The binder covers a largely hydrophobic surface of small nuclear ribonucleoprotein Sm D2, where β-strands present phenylalanine, methionine, cysteine, valine and leucine side chains alongside a few charged ones. The binder is a nanobody (VHH), and each chain is numbered sequentially. All structures and binding outcomes described here are predicted by computation, and none is measured.

Target sequence: MTATRNHSQVLINCRNNRKLLARVKAFDRHCNMVLENVKEMWTEKSGKDGKKGVNKDRFISKMFLRGDSVILVLLS

Starting nanobody: EVQLVESGGGLVQPGRSLTLSCAASGFTISYYQMGWYRQAPGKQRELVAAILAGALRYADSVKGRFTISRDNAKNSIYLQMNSLRPEDTALYYCAAFSFLRRGTYWGQGTQVTVSS

Structure prediction before any mutation:
Amino acid sequence: MTATRNHSQVLINCRNNRKLLARVKAFDRHCNMVLENVKEMWTEKSGKDGKKGVNKDRFISKMFLRGDSVILVLLS
Amino acid sequence: EVQLVESGGGLVQPGRSLTLSCAASGFTISYYQMGWYRQAPGKQRELVAAILAGALRYADSVKGRFTISRDNAKNSIYLQMNSLRPEDTALYYCAAFSFLRRGTYWGQGTQVTVSS
Repeated sequence: MTATRNHSQVLINCRNNRKLLARVKAFDRHCNMVLENVKEMWTEKSGKDGKKGVNKDRFISKMFLRGDSVILVLLS
Repeated sequence: EVQLVESGGGLVQPGRSLTLSCAASGFTISYYQMGWYRQAPGKQRELVAAILAGALRYADSVKGRFTISRDNAKNSIYLQMNSLRPEDTALYYCAAFSFLRRGTYWGQGTQVTVSS
């Protein structure tokens, strides 16, 4: 059984170049996670060299994240 | 170098309480899944409790009796064990799972013996 302690967020770096700002609701023995209130963030290249990419985000109320997709978890 | 050092094990009577500590060095525990595992003679090592980013996980056999906690300032985790039973007798290990390396660092273990 997994319990959420508070509403604090974490930043998760994923292998698909996405960052997730989310609350970890639950996890299993393989570090697969159920995330809530997820802000998924990424950068898309404009297609022009030398320019910074365009920052994108979207909201996901609840998602399952495979543990093998995770590079780092940071407390925010 | 990565190091996990458990302490607080001992011999206690059934129904009593014991607190285990695990001090980590060489890494910052807040970036890891931290956990307590135990292994009784002749049995496989099993998860007791784990903590990841504020979320907690417990083995069914210890729910309501054991509490894992984390102190980031001391770079340490703890296991509060209440209402101890003879079946809790085991070598208790601190563990840190690295997402980056996809591997687990283990401590040397601390023995807990619950006996009349």

At the start, the nanobody's CDR1 lies against target Leu74 and Leu75, several CDR2 side chains gather around target Phe27, and CDR3 covers target Cys31, Met33, Val70 and Val73. Each step mutates the baseline, the best design so far, and is compared with it.

## Step 1: R57N

R57N in CDR2 performs on a par with the baseline in silico. Arg57 lies against target Phe27 and Asp28. The shorter, neutral Asn57 keeps Phe27 and exchanges Asp28 for a hydrogen bond to target Thr2, which may offset the loss. The starting design remains the baseline.

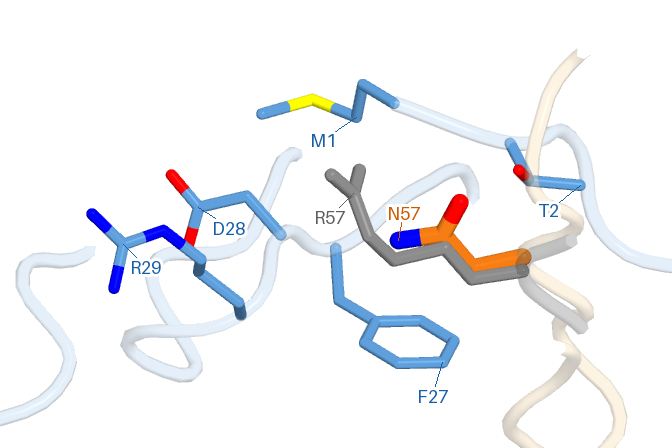
R57N near target Thr2, Phe27 and Asp28, with the old side chain gray, the new one orange and target residues blue. Throughout, dashed lines are the polar contacts of just the one model drawn; a bond that most other predictions lack is treated as absent in the text.

## Step 2: Y31M and F99Y

Together, Y31M in CDR1 and F99Y in CDR3 outperform the baseline in silico. The flexible Met31 reaches target Leu72 as well as Leu74, while Tyr99 keeps target Cys31, Val70 and Val73 but leaves Met33. Binder Gln33 and Arg102 gain hydrogen bonds to the target backbone, and binder Gly54 loses one. Neither mutation can be credited alone, and both are carried forward.

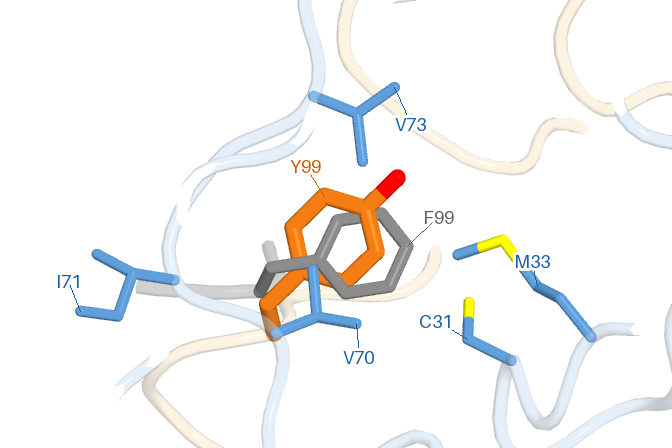
F99Y beside target Cys31, Met33, Val70 and Val73.

## Step 3: F97R and Y99L

The CDR3 pair F97R and Y99L underperforms by a wide margin in silico. In the baseline, Phe97 meets target His30 and Cys31, and Tyr99 covers target Cys31, Val70 and Val73. The variant cannot be placed reliably, perhaps because it removes both rings from a mostly nonpolar patch and adds a charge. It is discarded.

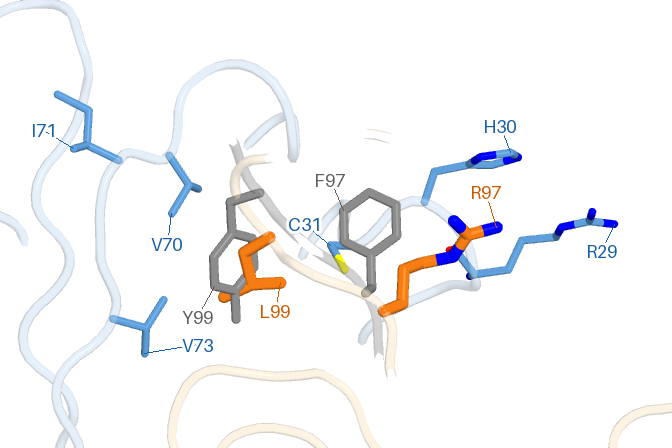
F97R and Y99L with target His30, Cys31, Val70 and Val73.

## Step 4: R57K and Y99F

With R57K and the reversion Y99F, the design underperforms in silico. Lys57 preserves the positive charge and the contact with target Phe27, but not that with Asp28. Phe99 touches the same target residues as Tyr99. The lost Asp28 contact is a possible cause, although the mutations are not separated here. Neither is kept.

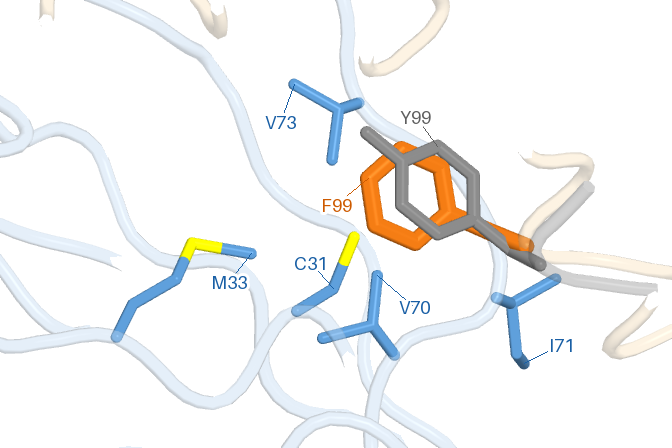
Y99F with target Cys31, Val70 and Val73.

## Step 5: I29S

The CDR1 mutation I29S outperforms the baseline in silico. Ile29 has no stable contact with the target, and Ser29 only grazes target Leu74, so the effect is probably indirect. As the nanobody shifts, its Met31 leaves target Leu72 and Leu74, takes over Leu75 from binder Ser30, and forms a main-chain hydrogen bond with target Val73. Binder Tyr99 gains a hydrogen bond to the backbone of target Cys31. A smaller residue may let the loop settle along the target strand. Ser29 joins the baseline.

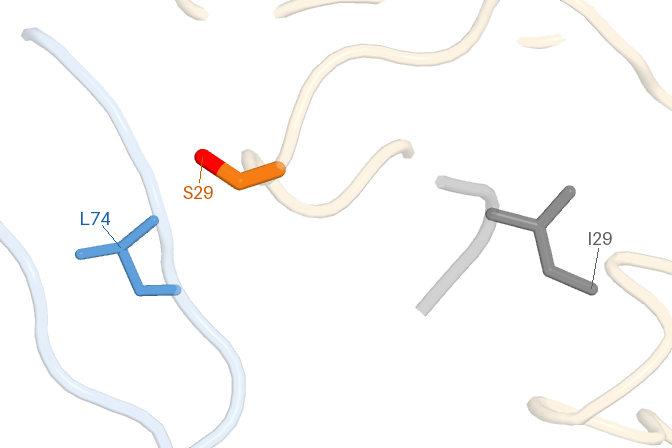
I29S near target Leu74, with the old binder superposed on the new pose.

## Step 6: S30R and R57S

In silico, the combination of S30R and R57S underperforms. Arg30, like the serine it replaces, only brushes the target around Val73 and Leu74. Ser57 still touches target Phe27 but lacks the arginine's hydrogen bond to that residue's backbone and its contact with target Asp28. Either the shorter reach or the new charge in CDR1 could be responsible, and the baseline stands.

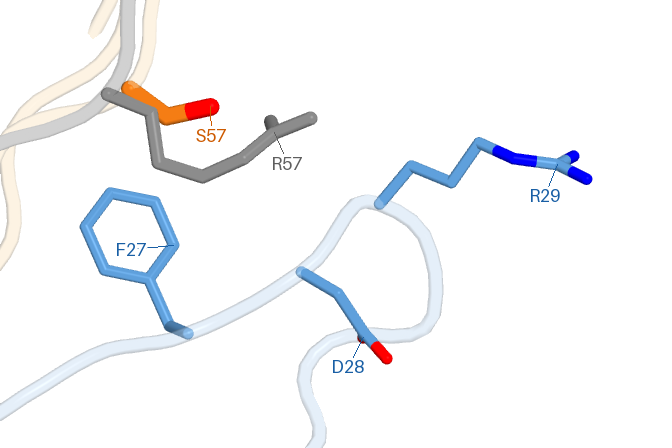
R57S beside target Phe27, Asp28 and Arg29.

## Step 7: G54Q and R102S

A variant carrying G54Q in CDR2 and R102S in CDR3 greatly underperforms in silico. Baseline Gly54 skims target Ser8, while Arg102 hydrogen-bonds to the backbone of target Gly67 and Val70 despite lying near the like-charged target Arg15. Serine would ease that repulsion but is probably too short to keep the bonds. With no dependable pose for the variant, the cause stays open, and both mutations are dropped.

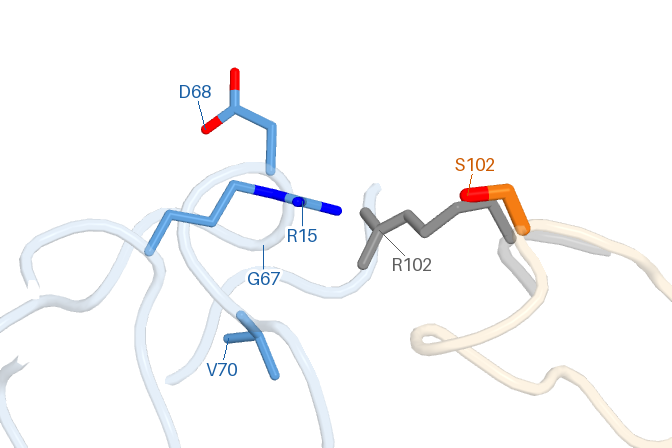
R102S with target Arg15, Gly67 and Val70, the variant overlaid on the earlier design's pose.

## Step 8: G54I and R57N

Pairing G54I with R57N makes the design underperform heavily in silico. The branched Ile54 rests against target Ser8, and Asn57 loses the contact with target Asp28 and the hydrogen bond to Phe27. The nanobody moves, and its Met31 returns to target Leu72 and Leu74, giving up Val73, Leu75 and the main-chain bond. This undoes much of the rearrangement in step 5 and may explain the decline. The pair is not retained.

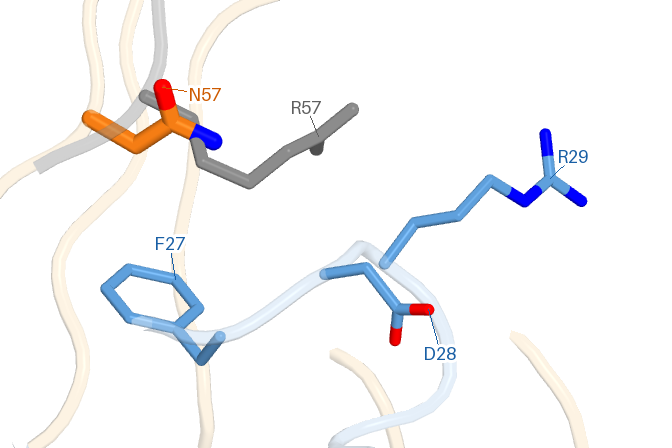
R57N next to target Phe27, Asp28 and Arg29.

## Step 9: G54A

G54A alone strongly underperforms in silico. Ala54 makes fuller contact with target Ser8 than glycine does, but the pose shifts again. Binder Gln33 gains a hydrogen bond to the backbone of target Asp28, while binder Met31 loses its bond to target Val73 and its packing against Val73 and Leu75. In this background, even an added methyl group in CDR2 appears able to displace CDR1. The baseline keeps Gly54.

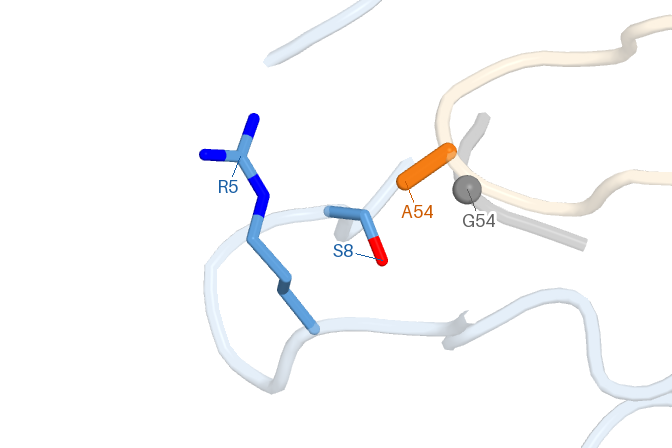
G54A near target Arg5 and Ser8.

## Step 10: M31R and L52W

The double mutant M31R and L52W underperforms in silico. Arg31 lies on target Leu72 and Leu74, without the main-chain bond to Val73. Trp52 keeps the leucine's partners, target Phe27 and Met33, and adds Cys31 and Val73. In the shifted pose, binder Phe97 loses target Cys31, and binder Tyr99 trades target Met33 and its bond to Cys31 for Ile71 and Leu72. The large indole may compete with CDR3 for space, and arginine may suit the nonpolar strand poorly. Neither is adopted.

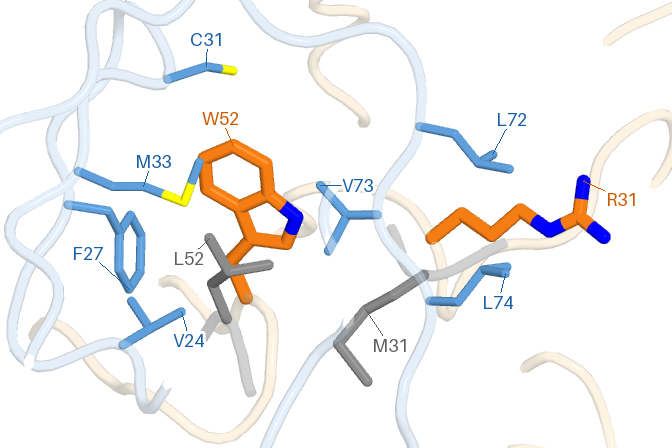
M31R and L52W with target Phe27, Cys31, Met33, Leu72, Val73 and Leu74.

## Step 11: R57Y and L100K

R57Y combined with L100K in CDR3 severely underperforms in silico. In the baseline, Arg57 hydrogen-bonds to the backbone of target Phe27, and Leu100 pairs its main chain with that of target Ile71. Tyrosine lacks the guanidinium group, and lysine would bring a charge beside a hydrophobic strand, but the variant's placement is too uncertain to support either explanation. The baseline is unchanged.

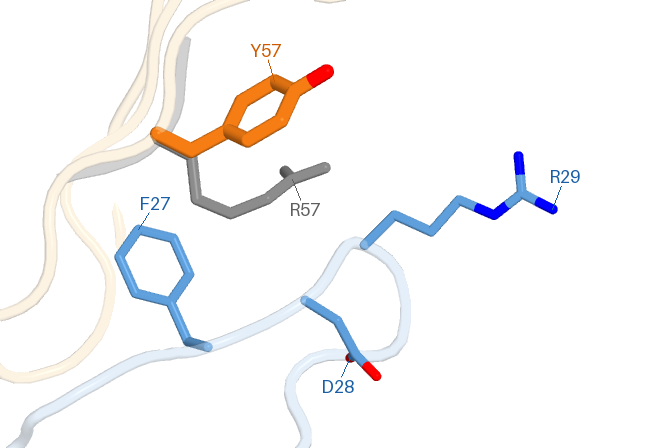
R57Y with target Phe27 and Asp28, the variant superposed on the earlier design's pose.

## Step 12: S30D and G54A

Introduced together, S30D and G54A outperform the baseline in silico. Asp30, like Ser30, makes only glancing contact with target Leu72, Val73 and Leu74. Ala54 sits against target Ser8, this time without dislodging binder Met31. Since this variant differs from that of step 9 only by S30D, the aspartate accounts for the reversal in the Ala54 background. Its contacts do not show why, though an effect on loop shape or long-range electrostatics is possible. Both mutations are carried forward.

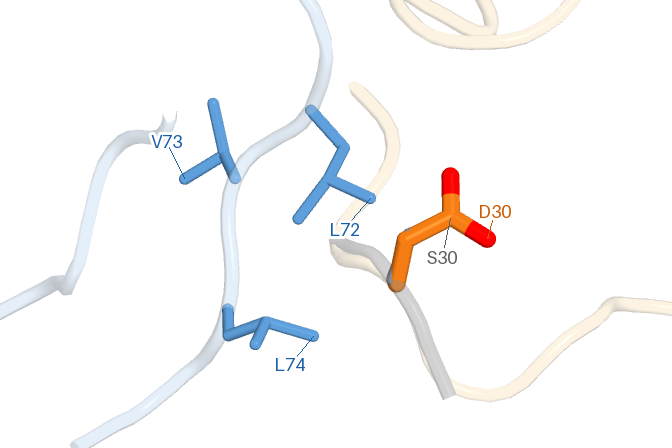
S30D alongside target Leu72, Val73 and Leu74.

## Step 13: S29R and F97M

The design with S29R and F97M underperforms in silico. Arg29 remains at the margin near target Leu74, and Met97 keeps target Cys31 while also reaching the target's own Arg29. Among other small rearrangements, binder Leu100 loses its main-chain bond to target Ile71. That loss may outweigh the added packing, but it cannot be assigned to either mutation. Both are set aside.

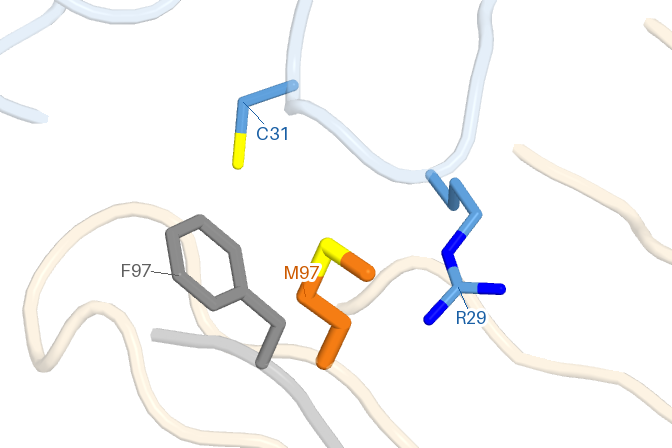
F97M beside target Arg29 and Cys31.

## Step 14: L52I

L52I in CDR2 underperforms sharply in silico. Leu52 contacts target Phe27 and Met33, whereas the isoleucine variant yields no trustworthy pose. The two side chains match in size and are both nonpolar, so shape is the likely issue: branching next to the backbone may spoil the fit or disturb the loop. Leu52 stays.

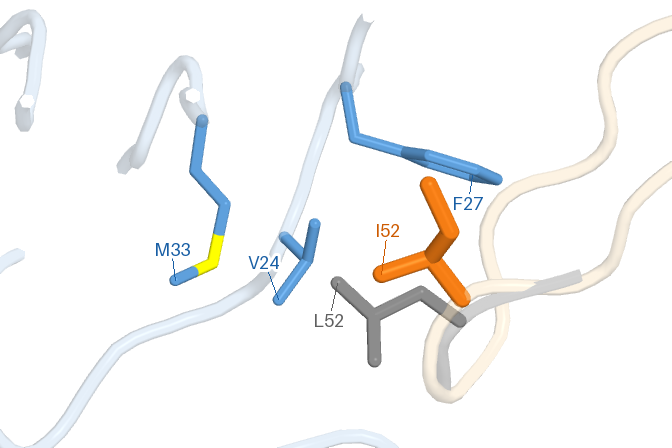
L52I with target Val24, Phe27 and Met33, the variant overlaid on the earlier design's pose.

## Step 15: Y99F

On its own, Y99F roughly matches the baseline in silico. Phe99 retains the packing against target Cys31, Met33, Val70 and Val73 but loses the hydrogen bond to Cys31, and binder Leu100 parts from target Leu72. The ring therefore seems to matter more than the hydroxyl. This points toward Y31M in step 2 and R57K in step 4 as the influential mutations, although those backgrounds differ. The baseline keeps Tyr99.

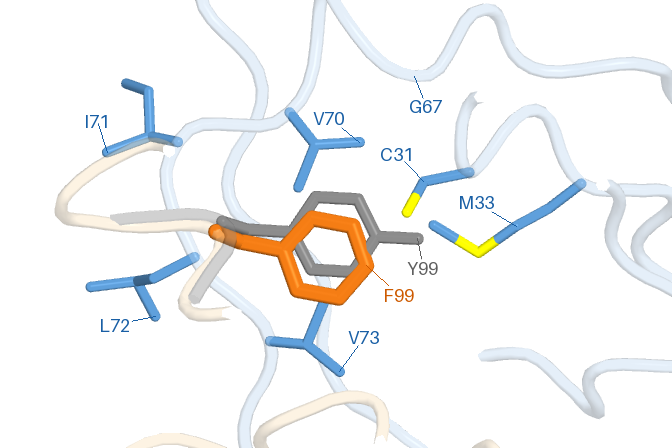
Y99F among target Cys31, Met33, Val70 and Val73.

## Step 16: D30K

The charge reversal D30K underperforms by a large margin in silico. Lys30 lies more closely on target Leu72 than Asp30 does, yet the neighbouring binder Met31 loses its packing against target Val10, Val73 and Leu75. Together with steps 6 and 12, this suggests that the position prefers negative to positive charge, although no salt bridge is seen. Asp30 is retained.

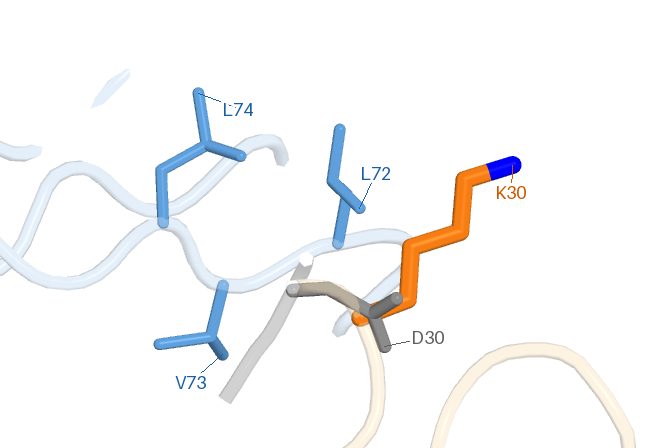
D30K near target Leu72, Val73 and Leu74.

## Step 17: A55M

In silico, the CDR2 mutation A55M greatly underperforms. Ala55 fits against target Val24 and Phe27. Met55 keeps both and extends to target Lys25, while binder Ala53 loses target Val24. The longer side chain may crowd the loop, but these modest changes do not fully explain so large a drop. The mutation is rejected.

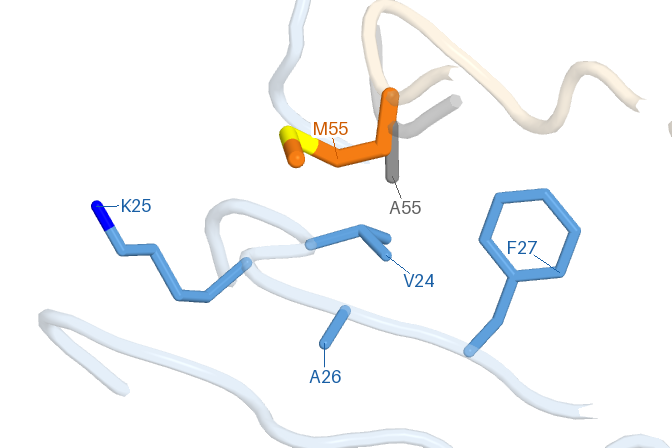
A55M with target Val24, Lys25 and Phe27.

## Step 18: M31L and A50P

M31L together with A50P in CDR2 strongly underperforms in silico. Baseline Met31 spans target Val10, Val73 and Leu75, and Ala50 touches target Phe27. No reliable arrangement emerges for the variant. Proline removes a backbone NH and could distort the strand leading into CDR2, while leucine lacks methionine's reach, so either may contribute. Neither is kept.

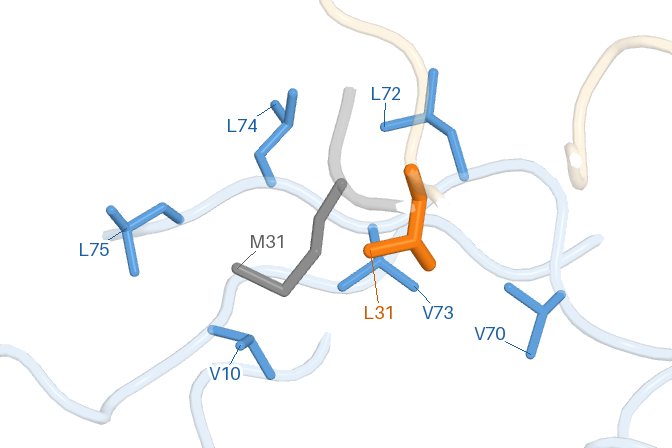
M31L with target Val10, Val73 and Leu75, the variant superposed on the earlier design's pose.

## The resulting design

The best design is that of step 12, carrying I29S, S30D, Y31M, G54A and F99Y. It far outperforms the starting nanobody in silico, and its interface is predicted with moderate confidence.

Final nanobody: EVQLVESGGGLVQPGRSLTLSCAASGFTSDMYQMGWYRQAPGKQRELVAAILAAALRYADSVKGRFTISRDNAKNSIYLQMNSLRPEDTALYYCAAFSYLRRGTYWGQGTQVTVSS

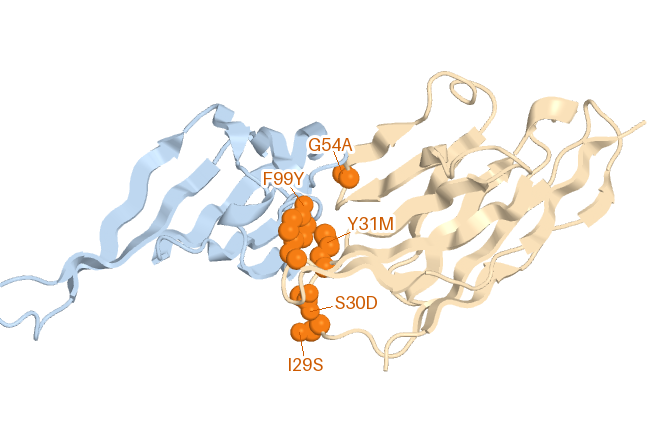
The whole final complex, with the target pale blue, the binder pale orange and side chains that differ from the start as orange spheres.

## What the predictions favor

The predictions favor a binder that covers the nonpolar face of Sm D2 and pairs with its strand backbone, as binder Met31 does with target Val73 and binder Leu100 with target Ile71. In CDR1, the favored arrangement is a small Ser29, an acidic Asp30 and a flexible, hydrophobic Met31. In CDR2, small Ala50 and Ala55 join Leu52 around target Phe27, while the long Arg57 also reaches target Asp28. Asparagine there is tolerated in the starting design, but every later variant that replaces Arg57 underperforms, always alongside a second mutation. In CDR3, the best models keep aromatic rings at positions 97 and 99 over target Cys31, with the Tyr99 hydroxyl dispensable, and use Arg102 to bond to the target backbone. The roles of Phe97, Leu100 and Arg102 are not tested singly.

The predictions disfavor lysine at binder position 30, isoleucine at 52, a long side chain such as methionine at 55, and enlargement of Gly54 without Asp30. Extra contact at a mutated site is a poor guide to predicted binding when it comes at the cost of Met31 packing or the main-chain hydrogen bonds.